# Tuning a nanobody against a fungal BTB domain protein

The target was a BTB domain-containing protein from the fungal order Agaricales. Its modelled binding site combined hydrophobic helical residues with loops carrying both nonpolar and acidic side chains.

Target sequence: MIIGFKMQPAAAAQYQDGKCKVLLMRRNLDSLTLHCLAWPKMSPVPSTLVYRHPRFFFQDGNVIFMVEGTLFKVHKFFFQRDSPIFNSMFTLPPPNNDGPEGEVEDNPILLEGFKATDFERFLSILYPLNFLNCDLTTADEWTSVLAISSMWDFASLRLLAIDKLSHITAAVDRIVLGKRFDLPHWVTPAYFELCTRGEPLNQDEGEKLGMADVIKIGQIRHQIRYVTNLNRHEDTIVTLVKEMFS

Starting nanobody sequence: QLQLVESGGGLVQAGGSLRLSCTASGFYALMGWFRQGPGKEREFVASIGARSGSTNYADSVKGRFTISRDNAKNTLYLQMNSLKSEDTAVYYCAAAVFTIPSRRYREEGFHYWGKGTRVTVSS

Predicted complex (target, then binder):
């Protein structure tokens, strides 16, 4: 049983992944970074300090990323072409003491703020196993792509993720994602759907939406079903939704 | 898509305090403050990791400035105490969507920038 391993010795295992080991000592002349991470004193730790991703480590790759202690060796081309952020980063002059980041395993580009699985999902769009069938099928998987493409300004991949998600998400999830990713053209139609469908909100839907939305949806649902002089034309209902939720 | 909006700059007497705010839209790996004094290059002031909360400070402000973040409001703060005339500068909020350790405290390590807010410290 290794419960304690996850709490503290897991930090030692992360410390042995290329993230803590020689990577930061070689890329950084800042002694603070060295002191923070540099204590593997030639101790004979397992030589698996650097974990290569089994699918996304191409022999002919020209850029190396690290996410959660896993190395990904891939091609700059997609990042330079489709992300202004990476295009700018790759045109910077190398640091004085180590050459460009990401060219060797000892000096990868460290990516923080998301999981290795999120990056795998993103890469699977750039490197599909099959041109006929997409590797990704679930909303959770496409949400990873939407998040990373939004963060890194991959405009065309963001549009692809938006399109895929629009066909596979329920109305409540489109409202949540539409607010999160600033997609207002998802939000009004999804509220309209919840207001016009036959079935009331269930508990899970209400918890995702929050009480304010539940009340507003309930008010519109009441109006379109019971108010005697309401014109129930689609345009009128869309107007009610826009006024209530704008 | 990502926008950073600073506020809280102004005129303050030496020894006084001021708090800067920066409201952000979107997700960041690292957020920070830079400043550019009259006739000087822009320099790092402080940073905070979005998930870890780990902070770092330039030596010139260590002990006087405190960086913090309100995750619910997606707002970055810089509390500046014991202000000196050499703290007079335009202060810029900055965000990095990934980190490169060799550039973590340099301008090129940050991808999005606010327009800046002016802080003037009078004697």
């Amino acid at each position: 049983m290794i419960i304690g391993f996850k709490m503290q010795p897991a930090a030692a295992a992360q410390y042995q992944d290329g993230k803590c080991k020689v990577l930061l000592m070689r890329r950084n002349l800042d002694s603070l970074t060295l002191h923070c991470l540099a204590w593997p004193k030639m101790s004979p730790v397992p030589s698996t300090l650097v974990y290569r991703h089994p699918r996304f480590f191409f022999q002919d790759g020209n850029v190396i990323f690290m996410v959660e202690g896993t190395l990904f060796k891939v091609h700059k081309f997609f990042f330079q072409r489709d992300s202004p952020i990476f295009n700018s980063m790759f045109t910077l002059p190398p640091p004085n003491n180590d050459g460009p980041e990401g060219e060797v395993e000892d000096n990868p580009i460290l990516l923080e703020g998301f999981k290795a699985t999120d990056f795998e999902r993103f890469l699977s769009i750039l490197y599909p196993l099959n041109f006929l069938n997409c590797d990704l099928t679930t909303a959770d998987e496409w949400t990873s792509v939407l998040a990373i493409s939004s963060m890194w300004d991959f405009a065309s991949l963001r549009l692809l993720a938006i399109d895929k998600l629009s066909h596979i998400t329920a109305a409540v999830d489109r409202i949540v994602l539409g607010k999160r990713f600033d997609l207002p053209h998802w939000v009004t139609p999804a509220y309209f759907e919840l207001c016009t469908r036959g079935e009331p909100l269930n508990q899970d839907e209400g918890e995702k939406l929050g009480m304010a939305d539940v009340i507003k949806i309930g008010q519109i649902r009441h109006q379109i079903r019971y108010v005697t002089n309401l014109n129930r034309h689609e345009d009128t209902i869309v107007t009610l939704v826009k006024e209530m939720f704008s | 898509q990502l926008q950073l909006v600073e506020s809280g700059g102004g005129l303050v007497q030496a020894g006084g305090s001021l708090r800067l705010s920066c409201t952000a839209s979107g997700f960041y790996a690292l957020m920070g403050w830079f400043r550019q004094g009259p006739g000087k290059e822009r320099e790092f002031v402080a940073s905070i990791g979005a998930r870890s909360g780990s902070t770092n400070y330039a030596d010139s402000v260590k002990g006087r400035f405190t960086i913090s973040r309100d995750n619910a409001k997606n707002t970055l703060y810089l509390q500046m105490n014991s202000l000196k005339s050499e703290d007079t500068a335009v202060y810029y909020c900055a965000a990095a969507v990934f980190t490169i350790p060799s550039r973590r405290y340099r301008e090129e390590g940050f991808h999005y920038w606010g327009k800046g807010t002016r802080v003037t410290v009078s004697s």

All structures and binding outcomes here are predictions, with no experimental measurements behind them. Residues are numbered sequentially along each chain, rather than by an antibody scheme.

Initially, the nanobody's Val97 and Phe98 lay against the hydrophobic patch, while its Arg103 and Arg104 paired with target glutamates. Each mutant was compared with its parent, the best nanobody so far.

## 1. Phe98 to Ile, Tyr112 to Trp

These substitutions were expected to weaken binding, and the parent was kept. Phe98 had nestled among target Ile85, Phe86, Met89, Ile109, Leu111 and Trp152, with Tyr112 also touching Ile85. Although both replacements were hydrophobic, the mutant could not be placed reliably.

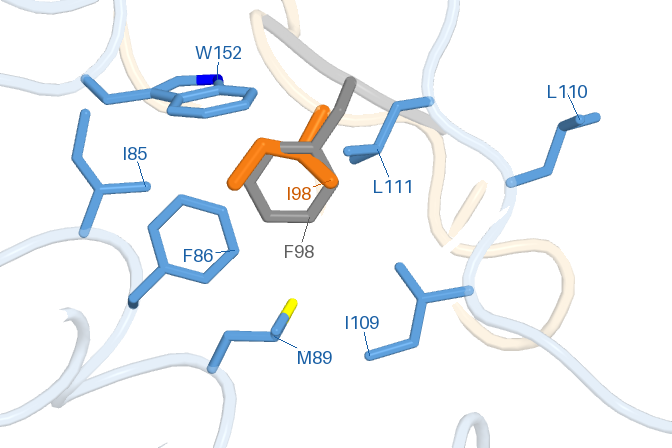
Phe98 to Ile near target Phe86 and Trp152, with the old side chain gray, the new one orange and target residues blue. Throughout, dashed lines are the polar contacts of just the one model drawn; only those that persist from model to model count as bonds in the text.

## 2. Ser102 to Asp, Arg104 to Glu

With this pair, predicted binding weakened, so neither was retained. Ser102 had hydrogen-bonded to target Glu101, and Arg104 had formed a salt bridge with target Glu112. No dependable pose emerged, plausibly because the new carboxylates repelled those glutamates.

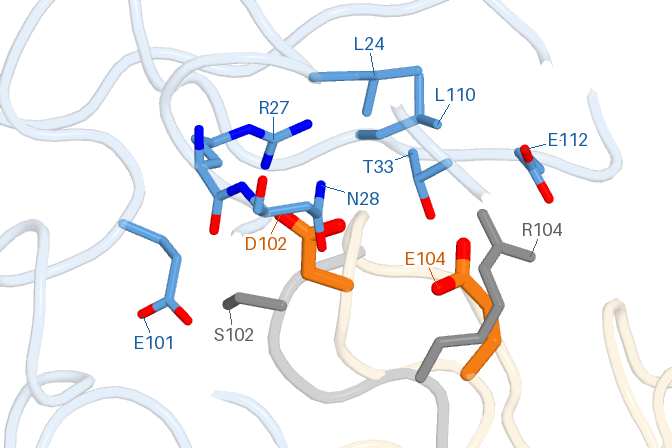
Ser102 to Asp and Arg104 to Glu, laid onto the parent's pose near target Glu101 and Glu112.

## 3. Thr99 to Asn, Ser102 to Val

These changes weakened modelled binding to the target and were dropped. Thr99 and Ser102 had hydrogen-bonded to target Glu112 and Glu101, respectively. Valine has no hydroxyl to offer a carboxylate, but the uncertain pose left the cause unresolved.

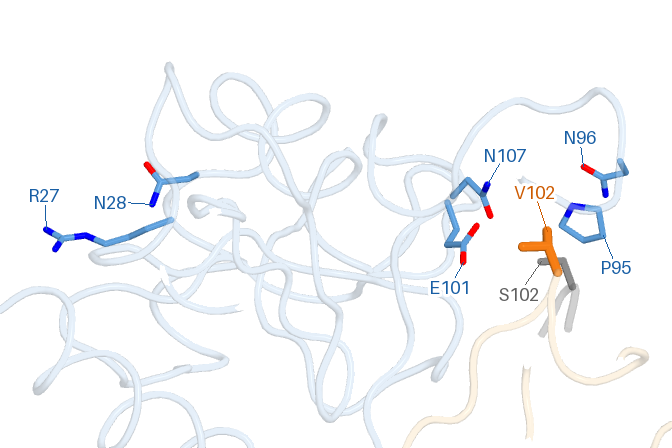
Ser102 to Val near target Pro95 and Glu101.

## 4. Thr99 to Val, Tyr112 to Leu

This combination was computed to be unfavorable for binding, and the parent stayed. Valine mimics threonine's shape but cannot donate a side-chain hydrogen bond to target Glu112, while leucine removed the ring beside target Ile85. Either might have mattered, as no clear pose was found.

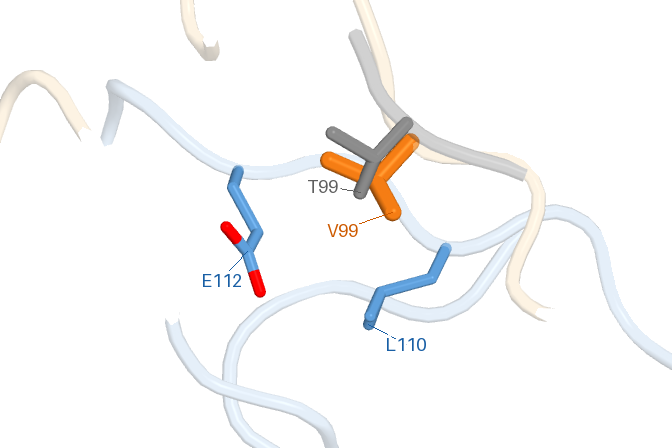
Thr99 to Val near target Leu110 and Glu112.

## 5. Thr99 to Asn, Ser102 to Asn

In this mutant, the predicted interaction with the target was weakened, and it was set aside without a settled pose. Asparagine can donate hydrogen bonds, but its longer amide may have fitted the target's Glu112 or Glu101 less well than the original hydroxyls.

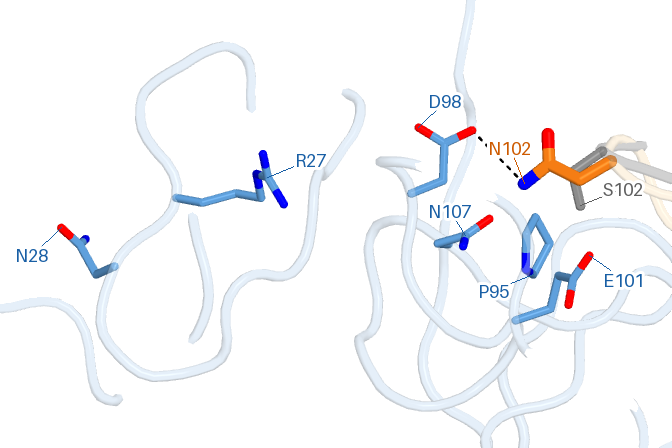
Ser102 to Asn near target Pro95, Glu101 and Asn107.

## 6. Phe27 to Gln, Phe98 to Trp

These substitutions were expected to weaken binding and were not adopted. Phe27 had only grazed target Met151 and Arg180, whereas Phe98 sat within the hydrophobic patch. Tryptophan may have crowded that space, though there was no trustworthy pose to confirm it.

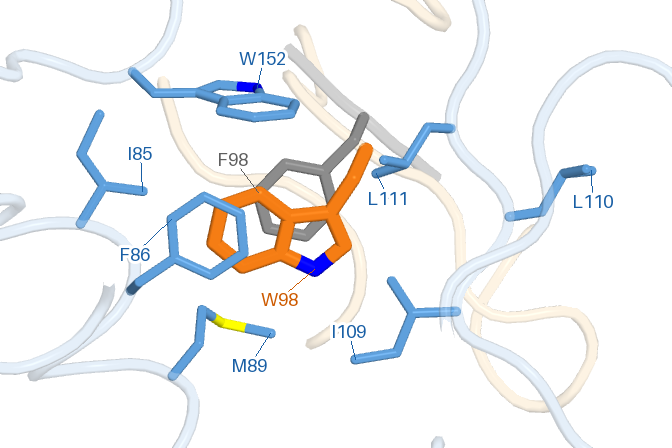
Phe98 to Trp near target Phe86, Met89 and Trp152.

## 7. Val97 to His, Arg103 to Asn

With these changes, computed binding weakened, leaving the parent in place. Val97 had rested on target Ile85, Met151 and Trp152. Arg103 had touched target Leu92 and Pro95, hydrogen-bonded to the Pro93 backbone and paired with Glu101. The mutant's placement was uncertain; its polar replacements perhaps suited the nonpolar surfaces poorly.

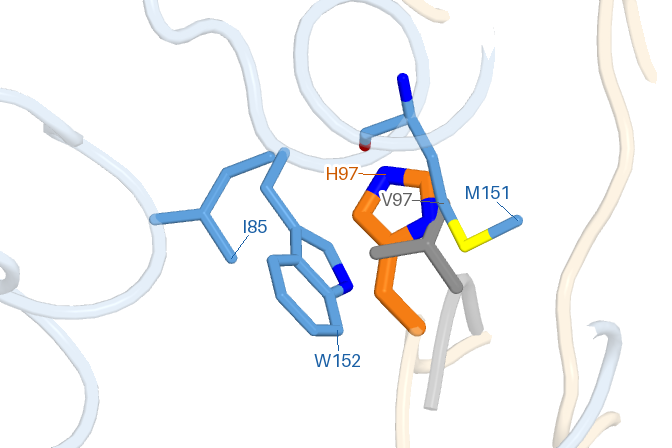
Val97 to His near target Ile85, Met151 and Trp152.

## 8. Ala29 to Ile, Pro101 to Lys

This pair strengthened predicted binding to the target, and the mutant became the parent. Ile29 met target Glu112 as alanine had, with a larger side chain. Lys101 gave up proline's contact with target Leu110 and found no steady partner. Elsewhere, nanobody Gln1 gained a hydrogen bond to target Asp153. Fuller packing or a freer loop backbone could have helped, but neither substitution was tested alone.

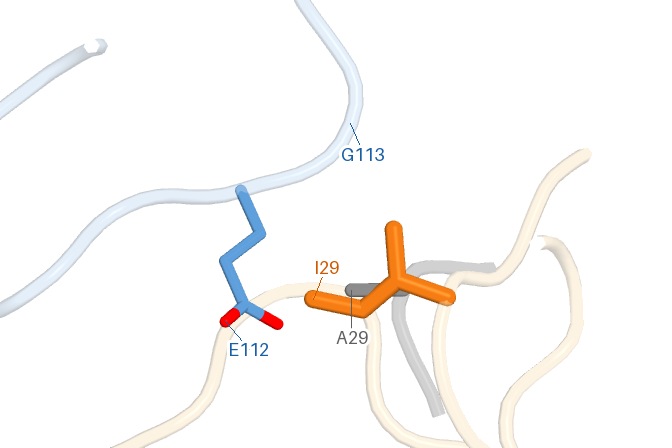
Ala29 to Ile near target Glu112 and Gly113.

## 9. Ile29 to Leu, Arg104 to Tyr

These substitutions were predicted to be unfavorable for binding and were discarded. Leu29 preserved the contact with target Glu112. Arg104 by now only brushed that glutamate, and tyrosine made no consistent target contact. Such small differences did not clearly explain the outcome.

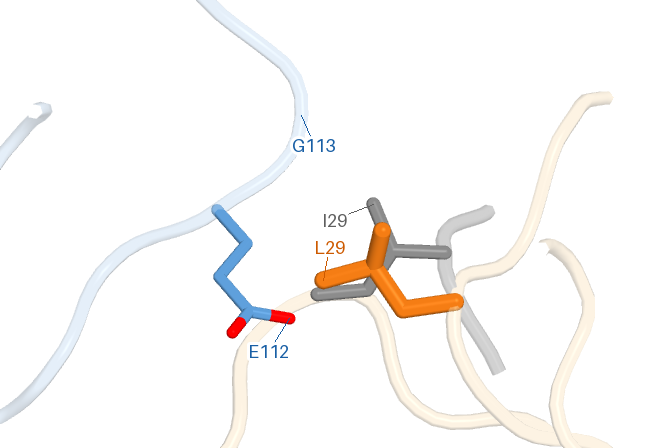
Ile29 to Leu near target Glu112 and Gly113.

## 10. Phe98 to Arg, Glu108 to Leu

In this mutant, the modelled interaction was greatly weakened, so the parent remained. Phe98 had occupied the hydrophobic patch, and Glu108 had leaned on target Leu92. No reliable pose resulted. Burying arginine's charge among nonpolar residues was a likely cost, though Leu108 may have contributed.

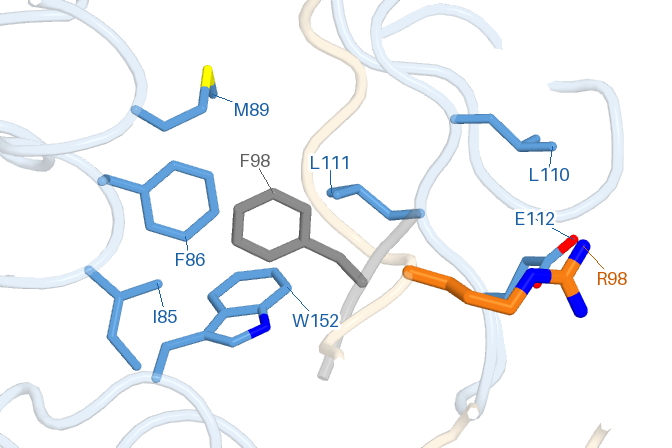
Phe98 to Arg, laid onto the parent's pose near target Phe86, Met89 and Trp152.

## 11. Val97 to Ile, Phe98 to Val

This pair was expected to weaken binding sharply and was rejected. Val97 had touched target Met151 and Trp152, beside Phe98's broad contacts. Enlarging one residue while shrinking its neighbor may have spoiled their joint fit, but the mutant's contacts could not be established.

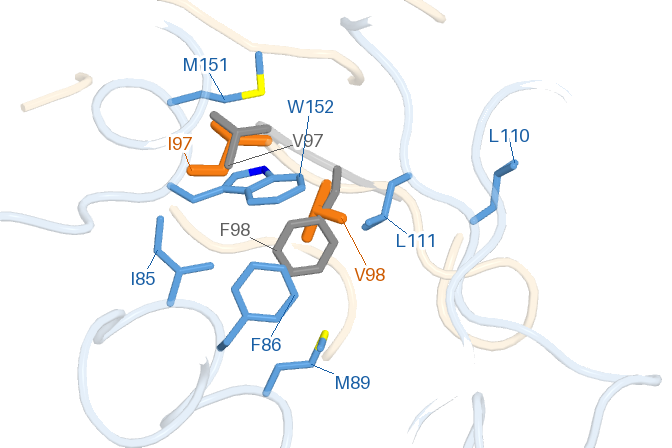
Val97 to Ile and Phe98 to Val near target Phe86, Met151 and Trp152.

## 12. Phe98 to Val, Arg103 to Leu

With these substitutions, predicted binding improved, and both were carried forward. Val98 touched only target Phe86 and Met89. Leu103 kept arginine's contact with target Leu92 but lost its bonds to Pro93 and Glu101. Nanobody Lys101 now lay against target Glu101 and made a backbone hydrogen bond to it, while Ser102 lost its own.

Val98 also appeared in mutant 11, so the accompanying residues separated the two outcomes. Perhaps the loop could settle differently with Val97 intact and leucine at 103.

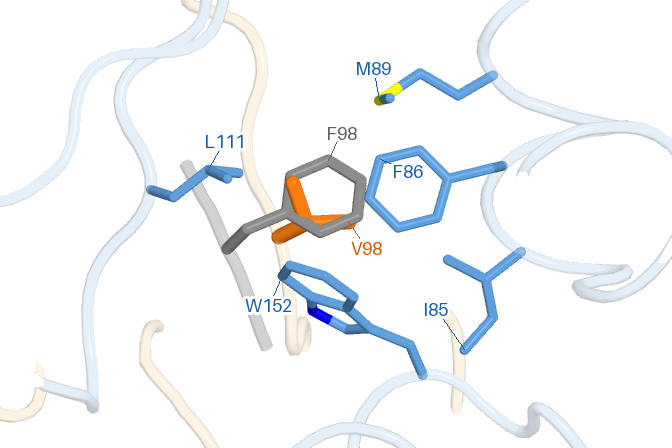
Phe98 to Val near target Phe86, Met89 and Trp152.

## 13. Val98 to Asp, Lys101 to Asn

These changes severely weakened computed binding to the target and were not kept. Val98 had faced target Phe86 and Met89, which could offer little to compensate for stripping water from aspartate. Without a credible pose, the fate of the backbone bond to target Glu101 was unknown.

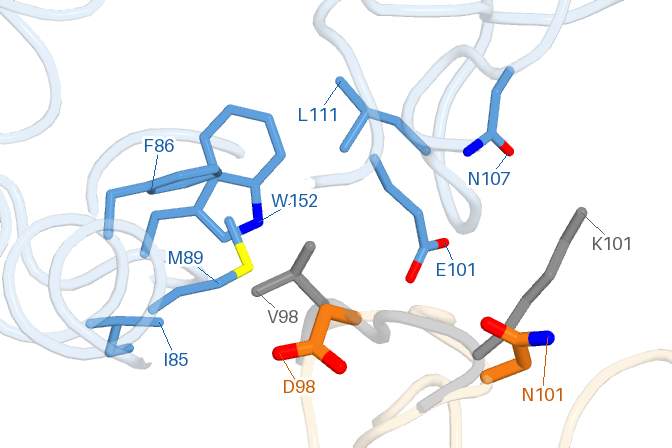
Val98 to Asp and Lys101 to Asn, laid onto the parent's pose near target Phe86, Met89 and Glu101.

## 14. Arg51 to Tyr, Ile100 to Thr

This combination was predicted to be favorable for binding and became the parent. Arg51 no longer had a stable partner, whereas Tyr51 rested on target Glu112 and Gly113. Ile100 had touched target Met89 and Glu101; Thr100 touched Ile109 and Glu101, hydrogen-bonding to the latter.

The pose also shifted. Ser102 regained its bond to target Glu101 and Leu103 reached target Met89, while Lys101 and Tyr112 stopped packing against target Glu101 and Ile85, respectively. The gain may have reflected this whole rearrangement.

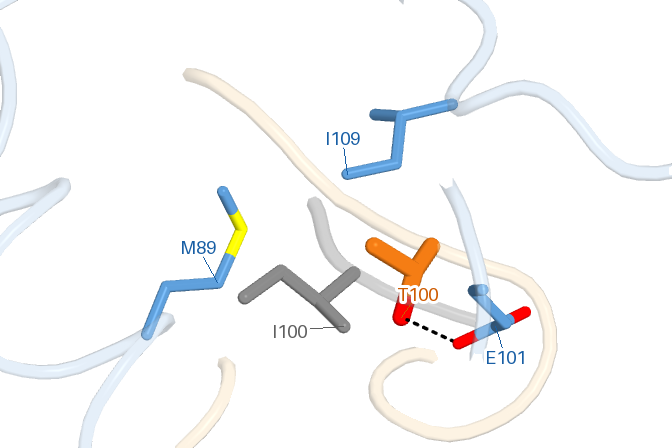
Ile100 to Thr near target Met89, Glu101 and Ile109, with the old nanobody laid onto the new pose.

## 15. Ile29 to Arg, Val98 to Phe

In this mutant, the predicted interaction was much weaker, and the parent stood. Ile29 had contacted target Glu112, and Val98 target Phe86. No convincing pose was obtained. The shifted interface may no longer have accommodated phenylalanine, or arginine may have fitted poorly despite the nearby acid.

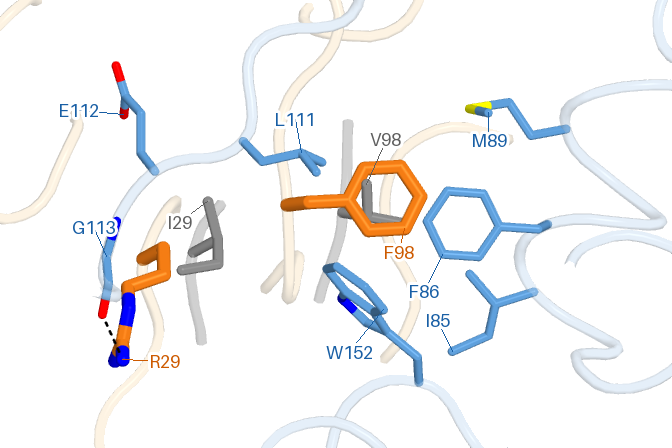
Ile29 to Arg and Val98 to Phe near target Glu112 and Phe86.

## What the predictions favored

Mutant 14 was the best overall, with far better predicted binding than the start and a moderately confident interface. It carried Ala29 to Ile, Arg51 to Tyr, Phe98 to Val, Ile100 to Thr, Pro101 to Lys and Arg103 to Leu.

Final sequence: QLQLVESGGGLVQAGGSLRLSCTASGFYILMGWFRQGPGKEREFVASIGAYSGSTNYADSVKGRFTISRDNAKNTLYLQMNSLKSEDTAVYYCAAAVVTTKSLRYREEGFHYWGKGTRVTVSS

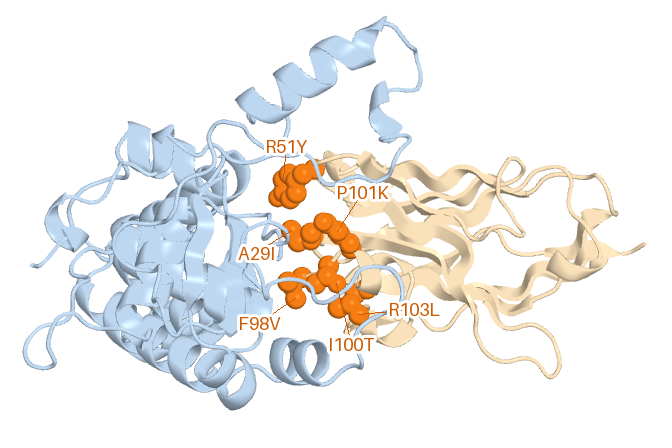
The final complex, with the target pale blue, the nanobody pale orange and substituted side chains as orange spheres.

The predictions favored modest aliphatic side chains on the hydrophobic surface: Val97 against target Ile85, Met151 and Trp152, Val98 against Phe86, and Leu103 against Met89 and Leu92. Around target Glu101, they favored small hydrogen-bonding residues, Thr100 and Ser102, supported by the backbone of nanobody Lys101, a residue that also bonded to target Asn107. Ile29 and Tyr51 supplied uncharged packing at target Glu112.

Because substitutions came in pairs, the cautions are tentative. The predictions disfavored mutants with a charge at nanobody position 98, acids facing the target's glutamates, or replacements for Val97, Thr99 or Ser102. Extra bulk at 98 brought no assured benefit, and the preferred size appeared to depend on the surrounding loop.